The starting design, an 84-residue minibinder, laid a four-stranded sheet against helices and a loop of its target, the thiol reductase thioredoxin from Paenibacillus.

Target sequence: MKSLNSVEQVREEIQSKRLQLLLLKMHNCSVCEAVQPQTARLLEDYPQIAGAYIYVEDAPELASEYLIFTSPVLILFYEGKEVYRAARFIRFAELEQQLEGYASLLES

Starting binder: QVEFDGNEFVIVYPNKNAAYAAERAIRFLADIERGTGLDISVDAFPFEDEQGRPNVFVNVEQSGSAETSRELAEKTLRLLESLQ

The two are predicted to dock like this:
């Protein structure tokens, strides 16, 4: 997953990709340490989906802009707009259903 | 480490045989589902923490109460401790 370190990089990535999955994580977060590699592994099956992560501490404006109250948070952006999110206790079967659905839209 | 949210819980636990521990947790919770009639959904997998140490991740959602989540988490944690 691509490492981002500013709000500006996040905005640029969201706008430049048709389908972007963003992981918002925090330091000292054991759940985040588990979720990131598992998300990266899942994205190997969906090369049409761009993957990136950011520590919220590096871009605190994201918390108010995207209403981030927990960690980790995964947000899926389709053509620059949020279309799905999962927070804190992420269900990977549900996440994969969303990724598959949106990836198929890029084929149409 | 255990975190709770109503009928869900997450365990992150150090274990040097984390892939085996994940498999054992899945089977353990499946056996409980069969024995109790609860609907139990499990995500479990090994991962490495920031220091490269192996850990197991277990995320459970179940049809019972928050007290049931505490009971299941305690039993699951005892299982993981036994596999050290």
């Amino acid at each position: 997953m691509k490492s981002l370190n500013s709000v500006e990089q996040v905005r640029e990535e969201i706008q430049s990709k048709r389908l972007q999955l963003l992981l918002l994580k925090m330091h000292n977060c054991s759940v985040c340490e588990a979720v990131q590699p598992q998300t990266a592994r899942l994205l190997e099956d969906y090369p049409q989906i761009a993957g990136a992560y950011i520590y919220v501490e590096d871009a605190p404006e994201l918390a108010s802009e995207y209403l981030i109250f927990t960690s980790p948070v995964l947000i899926l952006f389709y053509e620059g707009k949020e279309v799905y999110r999962a927070a804190r206790f992420i269900r990977f079967a549900e996440l994969e259903q969303q990724l598959e659905g949106y990836a198929s839209l890029l084929e149409s | 480490q255990v975190e709770f949210d109503g009928n869900e819980f997450v365990i992150v636990y150090p274990n040097k045989n984390a892939a085996y521990a994940a498999e054992r947790a899945i089977r353990f919770l499946a056996d409980i589902e069969r024995g109790t009639g609860l609907d139990i959904s499990v995500d479990a997998f090994p991962f490495e923490d920031e220091q490269g140490r192996p850990n197991v991740f277990v995320n459970v959602e179940q049809s019972g109460s928050a007290e049931t989540s505490r009971e299941l988490a305690e039993k699951t944690l005892r299982l993981l401790e036994s596999l050290q």

Binder Glu3, Asp5, Glu8 and Val10 surrounded target Phe89, while binder Ser41, Asp43 and Asn59 made polar contacts along target Ile90 to Phe92. Binder Val12, Phe45, Phe47 and Phe57 covered the target's helical surface from Ser30 to Gln38. All structures and binding changes were computed from predicted interfaces, and none was measured. Each trial mutated the running best, initially this design, and residues below are the binder's unless assigned to the target.

For the binder carrying glutamate 50 to asparagine, predicted association was on par with the running best. Loop residue Glu50 had lain near the like-charged target Glu33, to which asparagine instead hydrogen-bonded. The seemingly better pairing brought no clear advantage and was not kept.

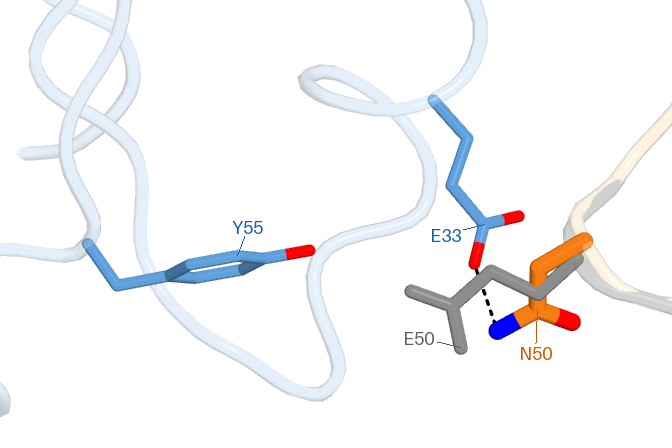
Glutamate 50 to asparagine, with the old side chain gray, the new one orange, and target Glu33 and Tyr55 blue. These views use one predicted model apiece and draw its polar contacts as dashes; the text counts only contacts that most of the models share.

In predicted binding, phenylalanine 45 to histidine with phenylalanine 47 to valine made the binder far inferior to the running best. These third-strand rings had together covered target Glu33, Ala34, Gln38 and Phe92. The mutant could not be placed reliably, perhaps because too much nonpolar surface was gone.

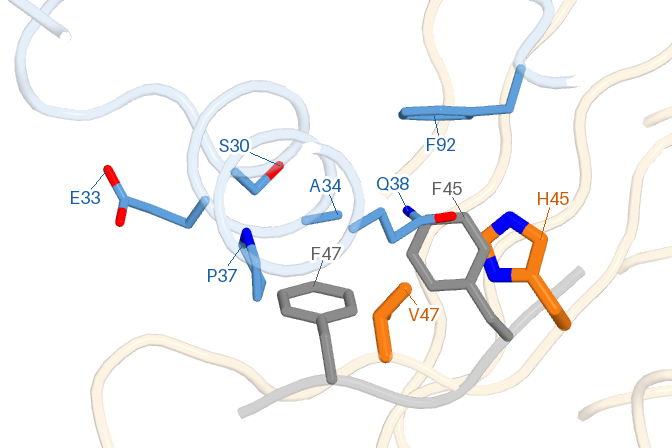
Phenylalanine 45 to histidine and phenylalanine 47 to valine, with target Glu33, Ala34, Gln38 and Phe92.

The next mutant combined valine 42 to alanine and glutamate 50 to proline; modelled binding was preserved. Position 42 lost a marginal contact with target Arg91, and proline still rested against target Glu33. Position 50 again appeared tolerant, and neither mutation was retained.

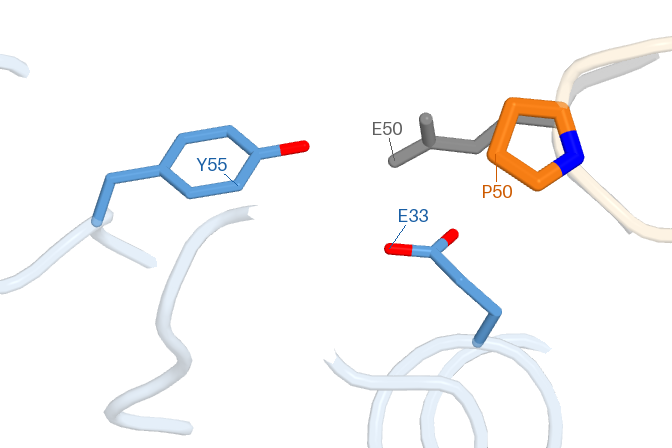
Glutamate 50 to proline, with target Glu33 and Tyr55.

Valine 12 to histidine was expected to weaken binding greatly. The second-strand valine had fitted against target Ser30 and Val31, where a larger, polar ring may have lacked room. No dependable complex emerged.

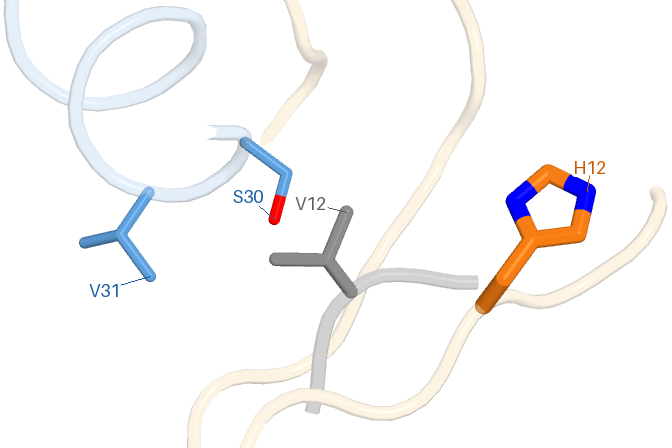
Valine 12 to histidine, with target Ser30 and Val31.

With serine 41 to threonine, glutamate 50 to aspartate and valine 60 to aspartate, the computed interaction was severely undermined. Ser41 had hydrogen-bonded to target Arg91, which Val60 only grazed, and Glu50 had adjoined target Glu33. A charge at position 60 might have destabilized the fourth strand, but the mutant's placement was uncertain and no mutation was isolated.

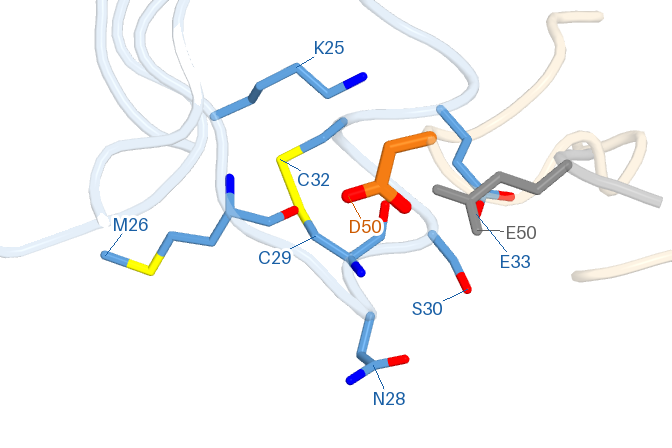
Glutamate 50 to aspartate, overlaid on the earlier pose, with target Lys25, Ser30 and Glu33.

For the binder carrying phenylalanine 4 to isoleucine, serine 41 to aspartate and glutamate 61 to tryptophan, predicted association was strongly favored over the running best. Asp41 formed a salt bridge with target Arg91 in place of serine's hydrogen bonds. On the fourth strand, Trp61 lay against the same arginine, replacing an acid close to target Glu94. Ile4 made no lasting contact, and Asn59 lost a hydrogen bond to target Arg91. Better charge matching plausibly helped, though the credit belonged to the set, which became the running best.

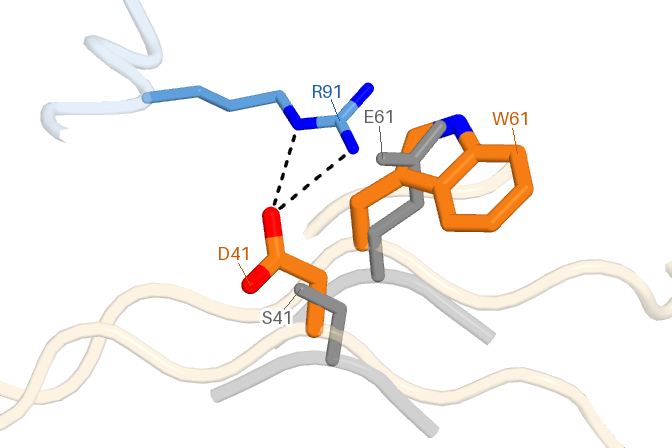
Serine 41 to aspartate and glutamate 61 to tryptophan, with target Arg91.

In modelled binding, glutamate 3 to lysine with glutamate 8 to glutamine made the binder inferior to the running best. Both positions still touched target Phe89, but first-strand position 3 lost its salt bridge to target Arg88. Placing a positive charge near that arginine was the likelier cost.

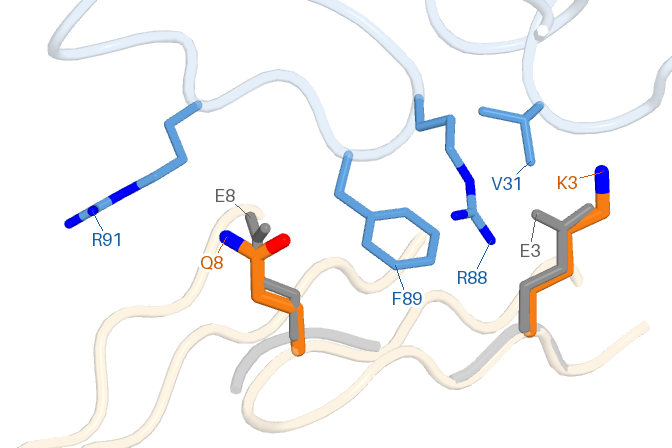
Glutamate 3 to lysine and glutamate 8 to glutamine, with target Arg88 and Phe89.

Another mutant carried glutamate 8 to tryptophan; predicted binding was diminished. The second-strand indole kept the contact with target Phe89 and also reached target Arg91, so the contacts did not explain the decline.

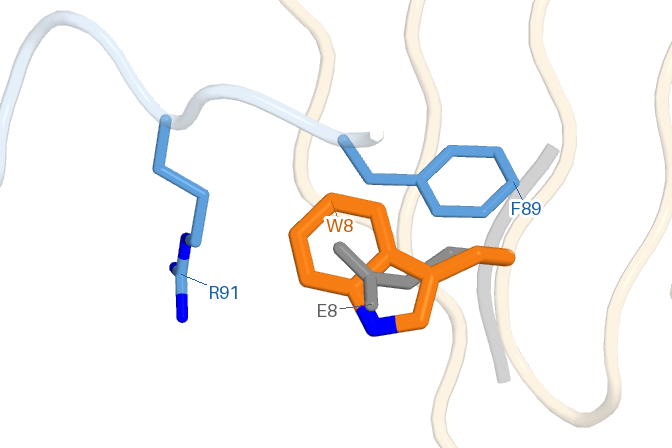
Glutamate 8 to tryptophan, with target Phe89 and Arg91.

Aspartate 5 to glutamate was expected to strengthen binding, and it entered the running best. Either first-strand acid paired with target Arg88 and leaned on target Phe89. The extra methylene may have eased the salt bridge's geometry, although the partners were unchanged.

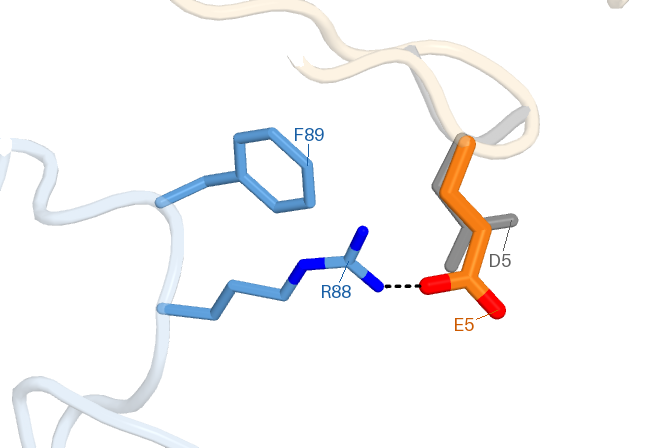
Aspartate 5 to glutamate, with target Arg88 and Phe89.

Due to phenylalanine 45 to histidine, the computed interaction was badly undermined. Histidine hydrogen-bonded to target Gln38 but gave up target Ala34 and Phe92, and Asp43 also lost its hold on that phenylalanine. A polar bond apparently could not replace hydrophobic coverage.

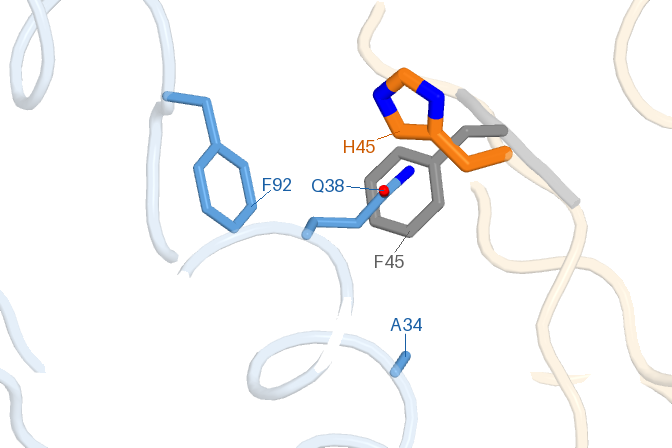
Phenylalanine 45 to histidine, with target Ala34, Gln38 and Phe92.

For the binder carrying glutamate 3 to alanine and glutamate 8 to alanine, predicted association was strongly disfavored, with no reliable arrangement. Methyl groups could not reproduce the salt bridge from Glu3 to target Arg88, and probably covered target Phe89 less well than the glutamates had.

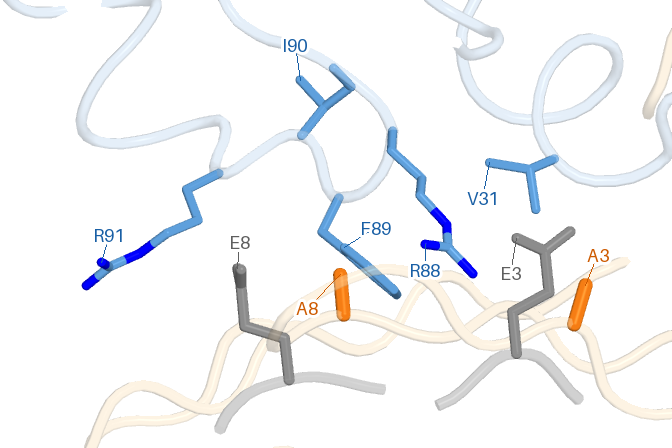
Glutamates 3 and 8 to alanine, overlaid on the earlier pose, with target Arg88 and Phe89.

In predicted binding, phenylalanine 9 to leucine made the binder far inferior to the running best and left its placement unresolved. Phe9 had only brushed target Phe89, so contacts explained little. Its ring may instead have supported the binder's fold from the second strand.

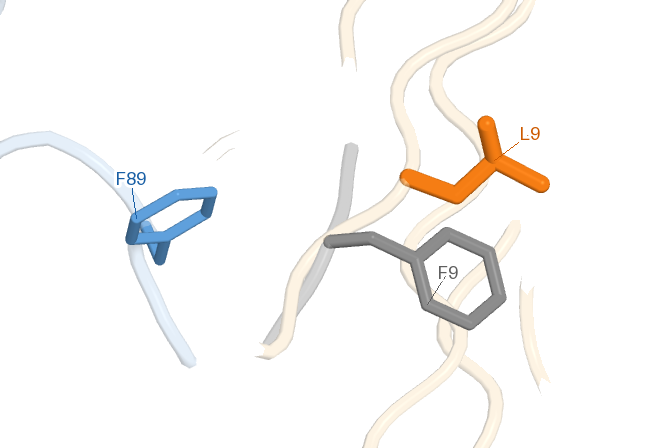
Phenylalanine 9 to leucine, overlaid on the earlier pose, with target Phe89.

A further mutant combined glutamate 3 to arginine, aspartate 43 to glycine and glutamate 50 to aspartate; modelled binding was sharply diminished, without a trustworthy complex. Position 50 stayed acidic, but the charge facing target Arg88 was reversed, and the side chain bonded to the backbone of target Phe92 was removed. Either could have contributed.

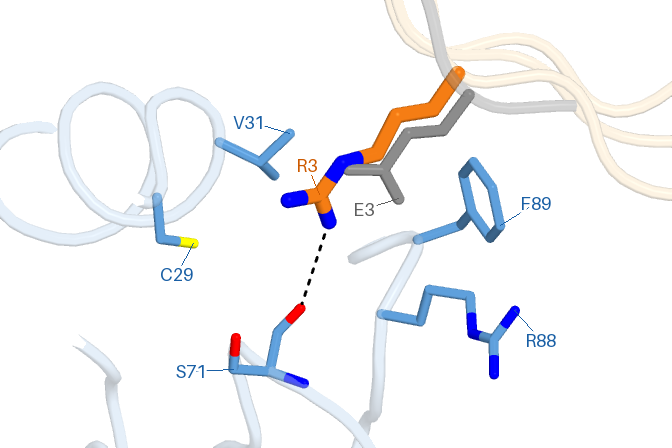
Glutamate 3 to arginine, with target Val31, Arg88 and Phe89.

Asparagine 59 to isoleucine was expected to weaken binding greatly. Isoleucine touched target Phe89 and Arg91 but could not make the fourth-strand amide's hydrogen bond to the backbone of target Ile90. Asp43 also parted from target Phe92, and Val10 from target Val31, suggesting that the bond helped align the sheet.

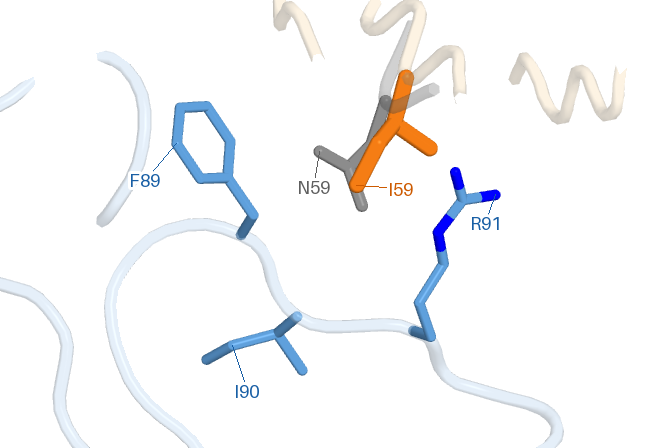
Asparagine 59 to isoleucine, with target Phe89, Ile90 and Arg91.

With glutamate 3 to glutamine and phenylalanine 45 to isoleucine, the computed interaction was heavily undermined. Gln3 lost the salt bridge to target Arg88, while Ile45 kept target Gln38 and Phe92 but no longer reached Ala34. The costs of lost charge and lost coverage could not be separated.

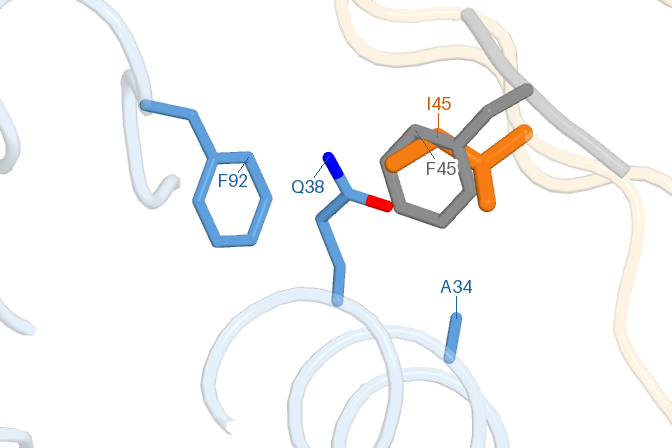
Phenylalanine 45 to isoleucine, with target Ala34, Gln38 and Phe92.

For the binder carrying glutamine 1 to serine and valine 10 to alanine, predicted association was favored over the running best, and both mutations were kept. Position 1 gave up its hydrogen bond to target Ser30, and Ala10 retained target Phe89 but not Val31. Phe57 now reached that valine, and Glu50 gained a backbone hydrogen bond with target Glu33. Smaller side chains may have let the sheet settle closer.

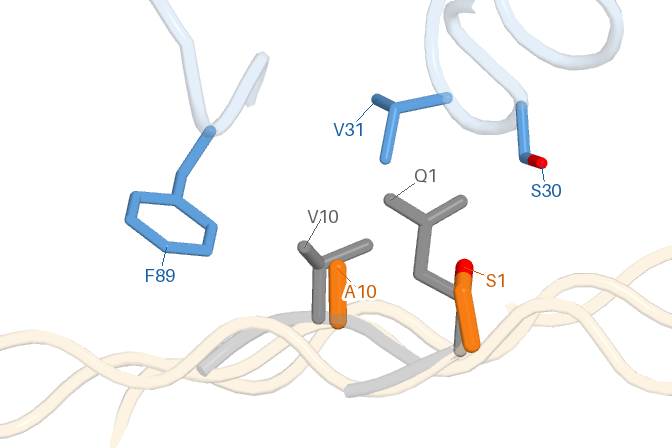
Valine 10 to alanine and glutamine 1 to serine, with target Ser30, Val31 and Phe89.

In modelled binding, aspartate 43 to glutamate with tryptophan 61 to glutamate left the binder on par with the running best. Glu43 kept target Phe92 and extended to target Arg91 and the backbone of Ala93, whereas position 61 left that arginine and again set an acid near target Glu94. Gain and loss may have cancelled, and the pair was not retained.

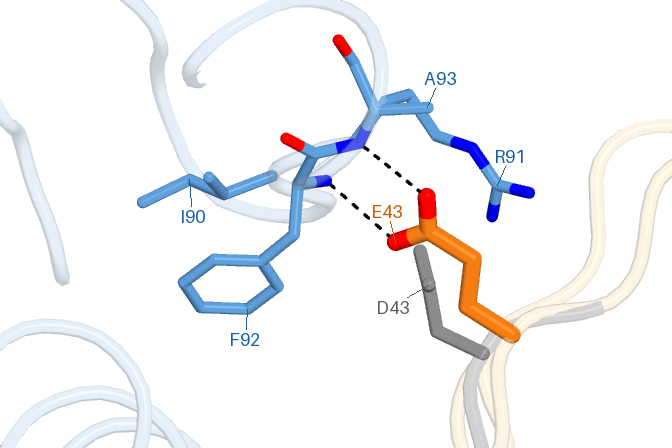
Aspartate 43 to glutamate, with target Arg91, Phe92 and Ala93.

Another mutant carried glutamate 3 to aspartate and glutamate 5 to aspartate; predicted binding was preserved. The shorter acids still paired with target Arg88 and touched target Phe89, so the earlier advantage of Glu5 may have depended on its neighbors. The running best was unchanged.

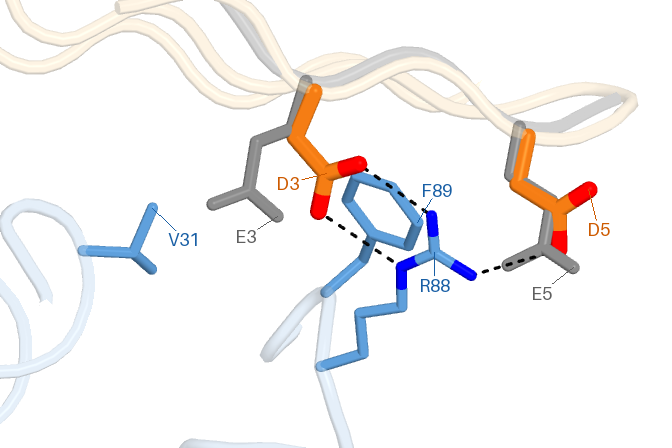
Glutamates 3 and 5 to aspartate, with target Val31, Arg88 and Phe89.

Aspartate 43 to glutamate, phenylalanine 57 to valine and asparagine 59 to methionine were together expected to weaken binding greatly, and gave no credible placement. Glu43 had been tolerated in another combination. Suspicion therefore fell on losing the ring over target Val31 and Ala34, the amide bonded to target Ile90, or both.

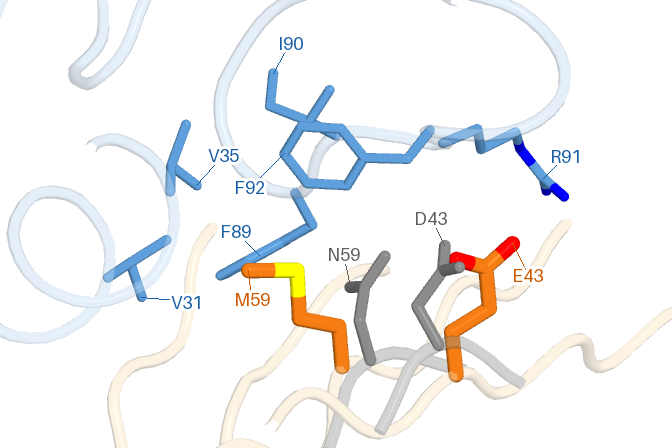
Asparagine 59 to methionine and aspartate 43 to glutamate, with target Ile90, Arg91 and Phe92.

The best design overall carried Ser1, Ile4, Glu5, Ala10, Asp41 and Trp61. Its interface was confidently modelled, and its predicted binding was far better than that of the start.

Final binder: SVEIEGNEFAIVYPNKNAAYAAERAIRFLADIERGTGLDIDVDAFPFEDEQGRPNVFVNVWQSGSAETSRELAEKTLRLLESLQ

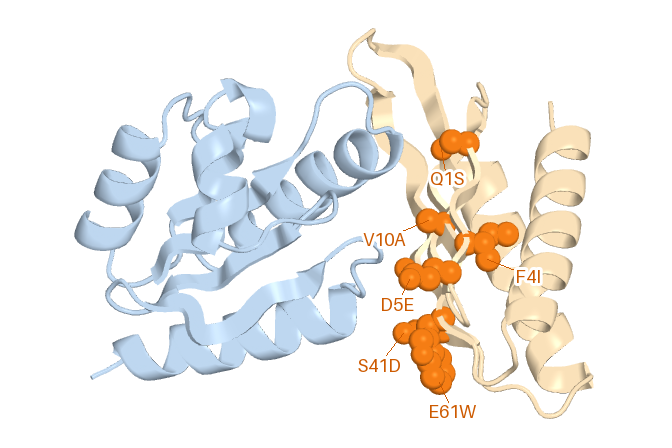
The final complex, with the target pale blue, the binder pale orange and side chains differing from the start as orange spheres.

Along the target's loop, the predictions favored acids at binder positions 3 and 5 facing target Arg88, with Glu8 and a small residue at position 10 beside target Phe89. They favored Asp41 and Trp61 around target Arg91, although neither was tested alone, and hydrogen bonds to the target backbone from Asn59 and an acid at position 43. Over the helices they favored a compact Val12 and aromatic Phe45, with Phe47 and Phe57 supported only by combined mutations. Position 50 tolerated asparagine or proline. The changes to avoid, on these predictions, were removing or reversing the charge at position 3, placing histidine at 12 or 45 or tryptophan at 8, making position 59 hydrophobic, and shrinking Phe9, however little it touched the target.